# Substitutions in a minibinder against a deazaflavin-dependent oxidoreductase

The target was a nitroreductase family deazaflavin-dependent oxidoreductase from Micromonosporaceae.

Target sequence: MTELPVDQREYNRKLIAEFRASGRRIEDRPLLLLTTAGRRSGQPRTTPMMYIRVDDGMYVIASNAGAVNDPDWFRNLVAEPAVTVEAEGEEYAAVARPVADEDRPVLWTRICERYPFFTEHQNGVERKIPVVELLRRG

Starting binder: EDDDDEGGSSNDLYANFSRKINRLLKLAKKAKTYKDVLKQYKRFKAYEEGFKFEVGLSKKQEKWLDDVRKEFLELLEEAKKREQ

Folding the sequences together gives this model.
């Protein structure tokens, strides 16, 4: 058996630095930095992740790359919805709002049409993968 | 384990990805038909694309995935020959 080479803290640190140095935009990748407050520590936690624009909304997907459990950044924003977003050349305060169950199905269908790999992620887990809207404050 | 620690959860993320990829390869090696090998290969491609978009891949990780892809392609060819 082989294992994926793991140097993620160094990779994330370099990606964050590159993103910020490049004017908060990376070509061919819809990337943002989301800063959440740690739900136990209160410490700021910055996570690079893809985002999706659907109509006027900006969304992040708590797929955790298809893993069984929700990512820590999602659990953090449930506890404290005030976040910082670095995206599309800007840095701003935002409120993170998980999409309600009644609104999710249409949105999820549109997301999966654009990025079919989310269908495989959802098929691979029993949890309903959260979709989170990022609502700019300012 | 700190449940608000990005680092700890990120390491679990990579371990989980590796386990899923290796499980798909194991299933493909045990598969009796071309169709079943192909099923696992399609799942592998979806996980790879998702990880690339959602997390990103280092050059070392891309190489690792290229090697896995080669194994799948060999299994597909072997299964195709068996069914001829």
């Amino acid at each position: 058996m082989t294992e994926l080479p793991v140097d993620q803290r160094e990779y994330n640190r370099k990606l964050i630095a590159e993103f910020r140095a490049s004017g908060r935009r990376i070509e061919d990748r819809p990337l943002l930095l989301l800063t959440t407050a740690g739900r136990r520590s209160g410490q700021p936690r910055t996570t690079p992740m893809m985002y999706i624009r659907v109509d006027d909304g900006m969304y992040v997907i708590a797929s955790n790359a298809g893993a069984v459990n929700d990512p820590d950044w999602f659990r953090n924003l449930v506890a404290e919805p005030a976040v910082t977003v670095e995206a599309e050349g800007e840095e701003y305060a935002a409120v993170a709002r998980p999409v309600a169950d009644e609104d999710r199905p249409v949105l999820w269908t549109r997301i999966c049409e654009r990025y079919p790999f989310f269908t495989e992620h959802q098929n691979g887990v029993e949890r309903k993968i959260p979709v989170v809207e990022l609502l700019r404050r300012g | 384990e700190d449940d608000d620690d990005e680092g700890g959860s990120s390491n679990d993320l990579y371990a989980n990805f590796s386990r899923k990829i290796n499980r798909l390869l194991k299933l493909a090696k045990k598969a009796k038909t071309y169709k079943d090998v192909l099923k696992q290969y399609k799942r592998f491609k979806a996980y790879e694309e998702g990880f690339k978009f959602e997390v990103g891949l280092s050059k070392k990780q891309e190489k690792w995935l290229d090697d896995v892809r080669k194994e799948f392609l060999e299994l597909l060819e072997e299964a195709k020959k068996r069914e001829q």

All structures and outcomes below were predicted by a structural model and, though plausible, remain untested by experiment.

## Contacts around the target's N-terminal region

The first candidate carried K52R in binder helix 2, where the lysine only grazed target R29. The model suggested that affinity stayed where it was. Arginine remained just as peripheral, so exchanging these basic side chains probably mattered little. The starting design remained the running best.

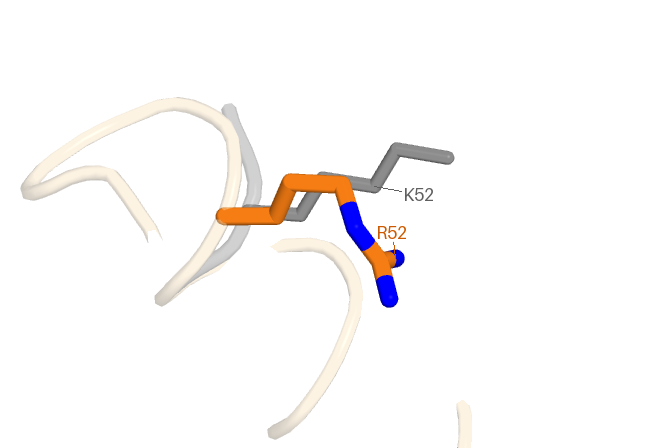
K52R, with no target residue near enough to draw; close-ups show old side chains in gray, new ones in orange and target residues in blue. Dashes in these pictures mark polar contacts in a single prediction; the text goes by what most predictions agree on, which may be fewer bonds.

N22S+V55T altered helices 1 and 2. Binder N22 had rested against target M1 and hydrogen-bonded to the T2 backbone, while binder V55 lay against target Q8. Under this variant, interaction with the target was predicted to be unaffected. Serine lost the bond to T2 and the threonine backbone gained one to Q8, so the changes may have offset each other. Neither was kept.

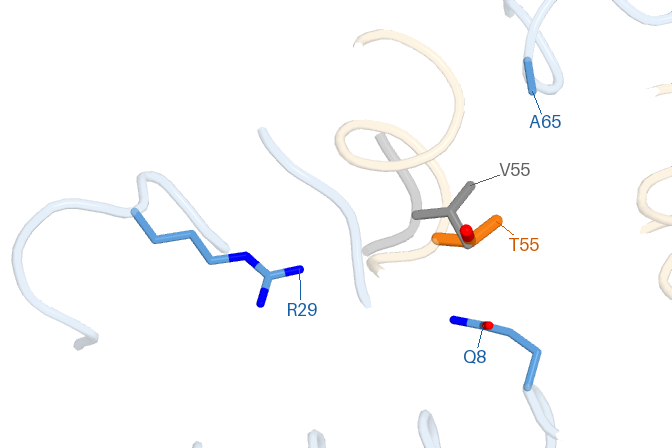
V55T with target Q8, R29 and A65.

K60M replaced a helix 3 lysine that leaned on target P5. Its predicted affinity roughly equalled that of the running best, and it was set aside. Methionine met the same proline, suggesting that this contact did not need a charge.

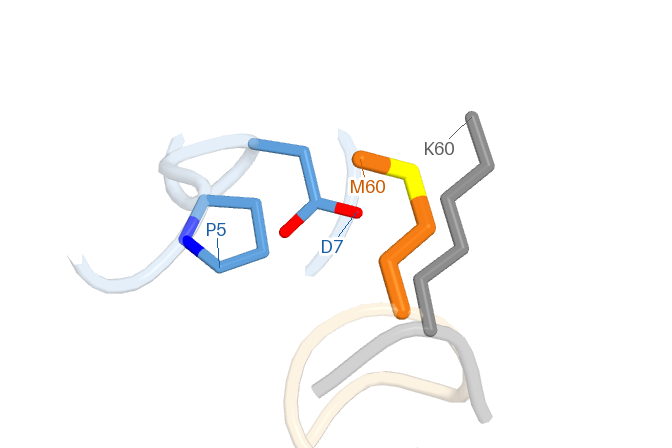
K60M with target P5 and D7.

N22M returned to the asparagine beside target M1 and T2. The predicted outcome was no appreciable change in affinity, and N22 stayed. Methionine retained the M1 contact but could not hydrogen-bond to the T2 backbone, a bond apparently dispensable in this design.

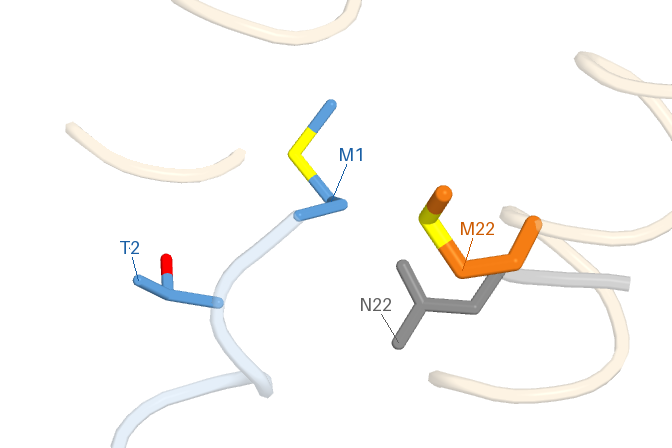
N22M with target M1 and T2.

E6R+L13F changed a glutamate in the binder's N-terminal loop, which touched target T47, and a helix 1 leucine lying against target N64 and A65. The model left affinity about where it was, and the pair was not adopted. Arginine only brushed target D72, while phenylalanine took over the leucine's contacts, apparently adding little with its ring.

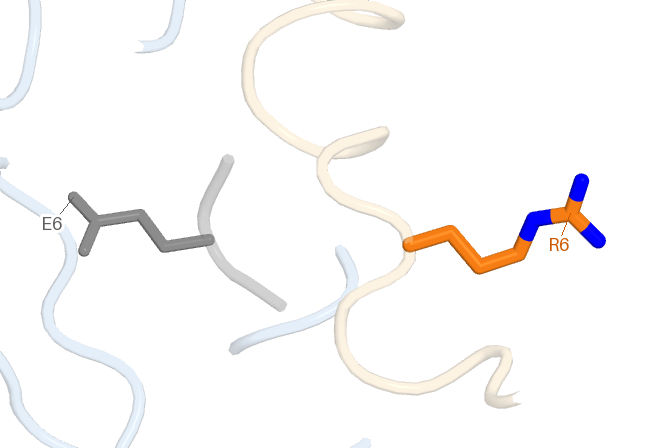
E6R, with the old binder overlaid on the new pose and no target residue near enough to draw.

Q61M changed a helix 3 glutamine that contacted target L4 and P5 and hydrogen-bonded to the P5 backbone. Interaction with the target was predicted to be favoured, and this candidate became the running best. Methionine gave up the hydrogen bond and settled against target L4 and V6, while the backbone of binder L57 gained a bond to target Y11. A flexible, nonpolar side chain probably suited this hydrophobic stretch better than an amide.

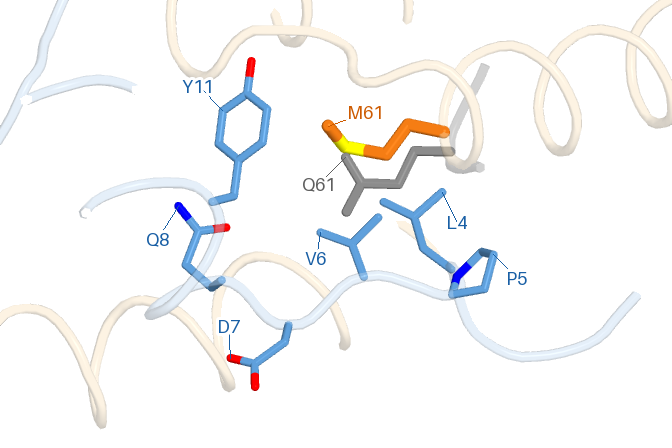
Q61M with target L4, P5, V6, D7, Q8 and Y11.

## The face of binder helix 2

E54Y replaced a glutamate that lay against target M50, F117 and F118 and hydrogen-bonded to H121. Its predicted affinity trailed that of the running best, so E54 was retained. Of those partners, tyrosine kept only M50. The site may have been too confined for a rigid ring, or may have preferred a carboxylate.

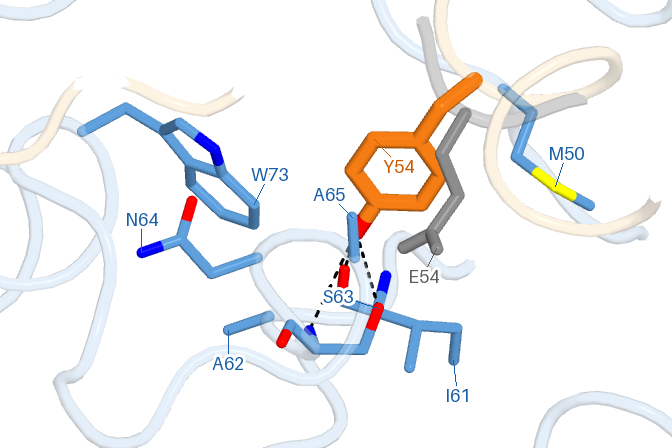
E54Y with target M50, I61, A62, S63, N64, A65 and W73.

V55I enlarged a valine that, in the running best, lightly touched target Q8, Y11, L15 and R29. The predicted outcome was a loss of affinity, and it was discarded. Isoleucine pressed against target Y11 and formed backbone hydrogen bonds to Y11 and R29, but binder F51 lost target A65 and binder E54 lost target F118. The extra bulk may have displaced these neighbours, consistent with the earlier tolerance of valine-sized threonine alongside N22S.

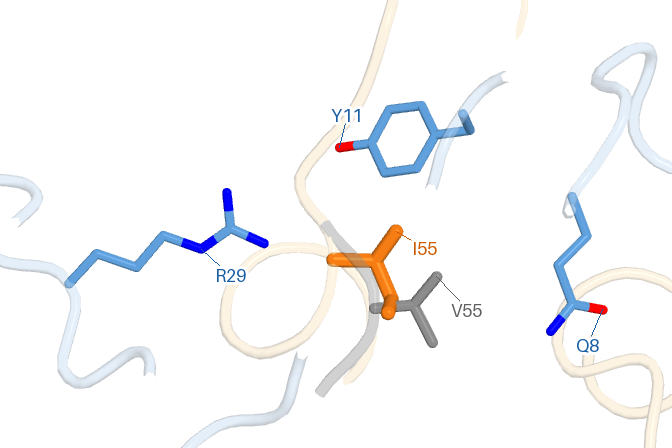
V55I with target Q8, Y11 and R29.

Y47E exchanged a tyrosine that rested on target E120 and H121. The model suggested lower affinity than before, and the tyrosine stayed. Glutamate scarcely reached H121, and the salt bridge from binder R43 to target E120 disappeared. Removing the ring's broad surface and placing an acid near E120 probably both contributed.

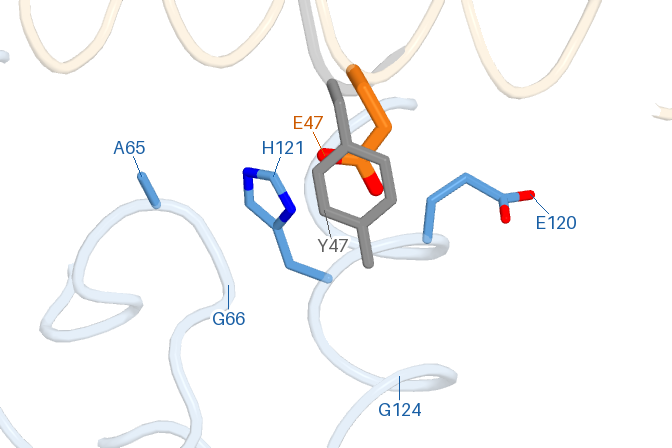
Y47E with target A65, G66, E120, H121 and G124.

A46P altered the adjacent alanine, then in contact with target F117 and E120. Interaction was predicted to be disfavoured, and the substitution was dropped. Proline kept both partners, but binder F51 lost target A65 and binder F53 lost target P30. Because proline lacks the backbone NH that a helix uses for hydrogen bonding, it may have distorted the following turns.

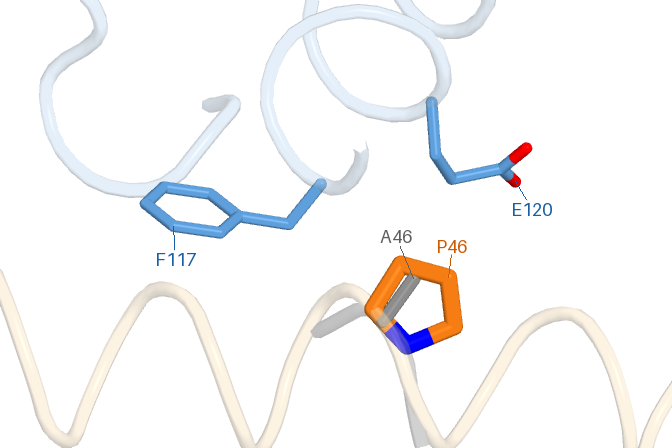
A46P with target F117 and E120.

## The binder's N-terminal loop and helix 2

E6R+S10F changed two loop residues: E6 then only skimmed target T46 and T47, and S10 touched target Q8. Predicted affinity fell short of the running best, and neither was carried forward. Arginine grazed target R45 and phenylalanine met target N12, while binder S18 lost its hydrogen bond to the target L4 backbone. The earlier tolerance of E6R with L13F cast some suspicion on S10F, but neither substitution was tested alone.

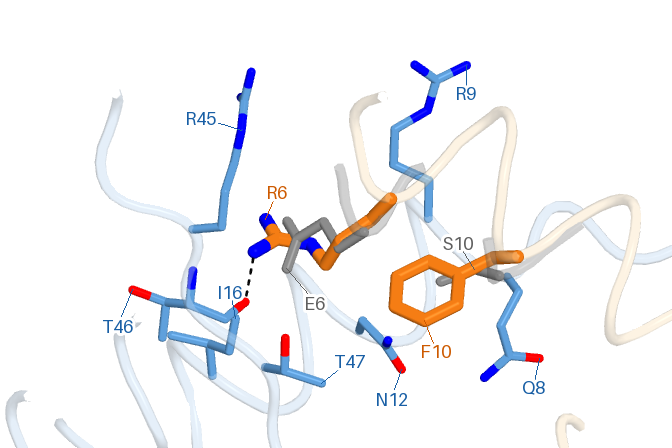
E6R+S10F with target Q8, R9, N12, I16, R45, T46 and T47.

E49I replaced a helix 2 glutamate lying against target F117. No real change in affinity was predicted, so E49 remained. Isoleucine touched the same ring, suggesting that either side chain supplied enough hydrocarbon surface there.

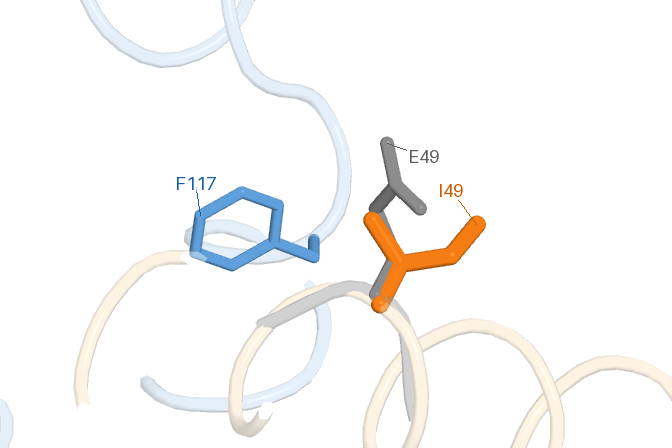
E49I with target F117.

E6D shortened the loop glutamate near target T46 and T47. The model suggested that affinity stayed about the same, and it was not kept. Aspartate contacted target P71 and D72 and hydrogen-bonded to the D72 and W73 backbones, while its own backbone bonded to target R9. These gains may have been cancelled by repulsion from D72 and by binder L57 and S58 losing target Y11.

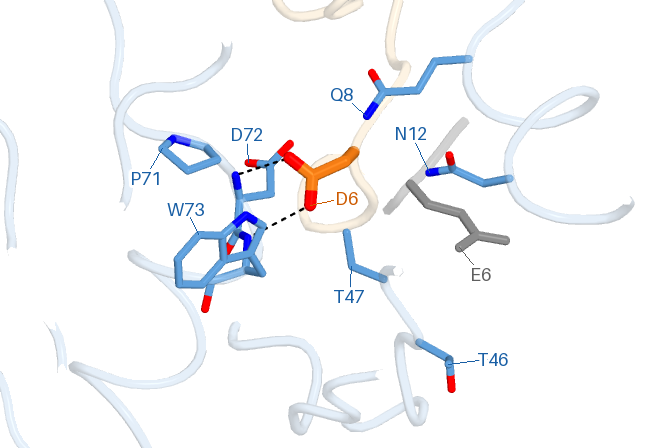
E6D with target Q8, N12, T46, T47, P71, D72 and W73.

K52E reversed the charge of the helix 2 lysine that grazed target R29. Interaction was predicted to be disfavoured, and the lysine was retained. Glutamate made no persistent target contact, and binder E54 lost target F117. An acid might have been expected to suit R29, and the contacts did not clearly explain the result.

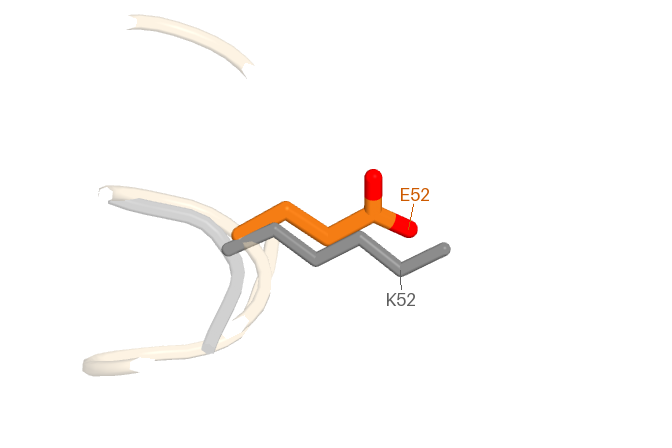
K52E, with no target residue near enough to draw.

F53M changed the helix 2 phenylalanine that sat among target P30, M50, Y115 and F117. Its predicted affinity far exceeded that of the running best, which it replaced, with Q61M retained. Methionine had the same partners, so the contacts alone did not account for so large a gain. Its slimmer, flexible chain may have fitted this hydrophobic patch more closely and let the binder resettle, as new contacts from binder S18 to target L4 and binder F51 to target Q8 suggested.

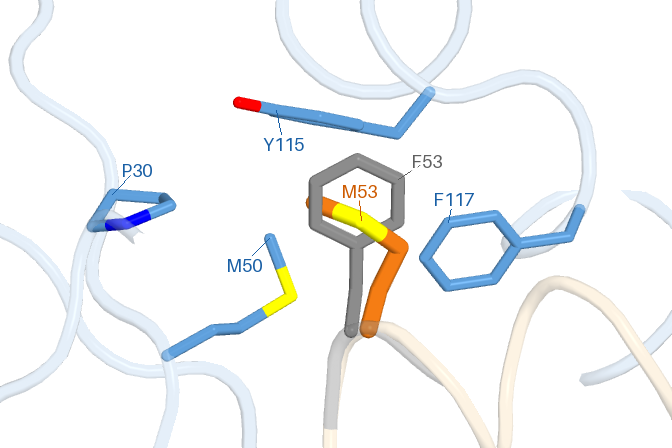
F53M with target P30, M50, Y115 and F117.

## Binder helix 1

L13P+Y14S altered the start of helix 1, where binder L13 contacted target N64 and A65, and binder Y14 contacted target L4, Q8 and R9. The predicted outcome was a gain of affinity, and both substitutions joined the running best. Proline lay against target Q8, which serine hydrogen-bonded through both side chain and backbone. Binder D12 also reached Q8, and binder F17 met target L4. Proline is often well tolerated in a helix's first turn, and the smaller pair may have made room for Q8, but their separate contributions were unresolved.

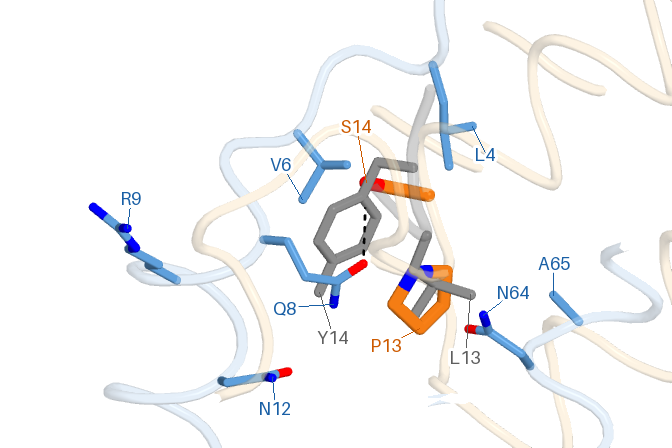
L13P+Y14S with target L4, V6, Q8, R9, N12, N64 and A65.

N22M was tried again on this new background, where the asparagine still touched target M1 and bonded to the T2 backbone. The model suggested lower affinity than before, so N22 was kept. Methionine again held only M1, and binder D12 and P13 lost target Q8. Since the same substitution had been neutral earlier, the bond to T2 may have become more important once the start of the helix was remodelled.

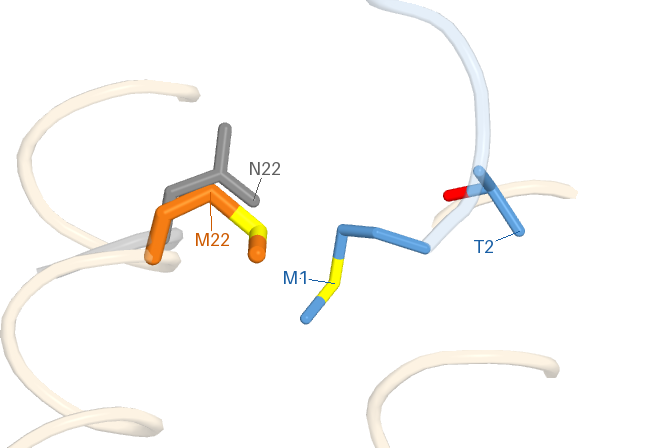
N22M with target M1 and T2.

## The resulting complex

The best design overall carried L13P+Y14S+F53M+Q61M. Its predicted binding was far better than that of the starting design, and its interface was modelled with confidence.

Final binder: EDDDDEGGSSNDPSANFSRKINRLLKLAKKAKTYKDVLKQYKRFKAYEEGFKMEVGLSKKMEKWLDDVRKEFLELLEEAKKREQ

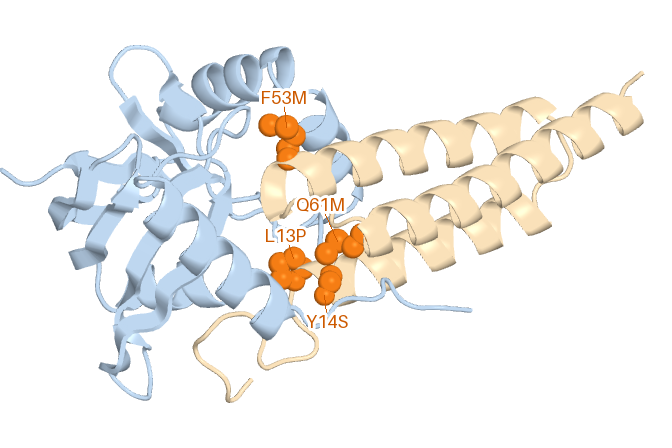
The whole final complex, with the target in pale blue, the binder in pale orange and side chains that differ from the start as orange spheres.

## What the target wants from a binder

The predictions favoured flexible, nonpolar side chains at two sites. Methionine at binder position 53, among target P30, M50, Y115 and F117, gave the largest gain. Methionine at position 61 covered target L4, V6 and Y11. Binder F17, F51 and W64 also contacted target L4, although they were never varied.

Around these sites, the predictions favoured the compact P13 and S14 pair at target Q8, and a hydrogen-bonding asparagine at position 22 for the target T2 backbone. In helix 2 they favoured glutamate at position 54, near target M50, S63, F117 and F118, a valine-sized residue at 55, and tyrosine at 47 against target E120 and H121, beside the salt bridge from binder R43. Binder positions 6, 49 and 60 appeared more permissive.

The predictions argued against extra bulk at binder positions 54 and 55, acids at 47 and 52, proline within helix 2 at 46, the E6R+S10F pair, and methionine at 22 in the final design.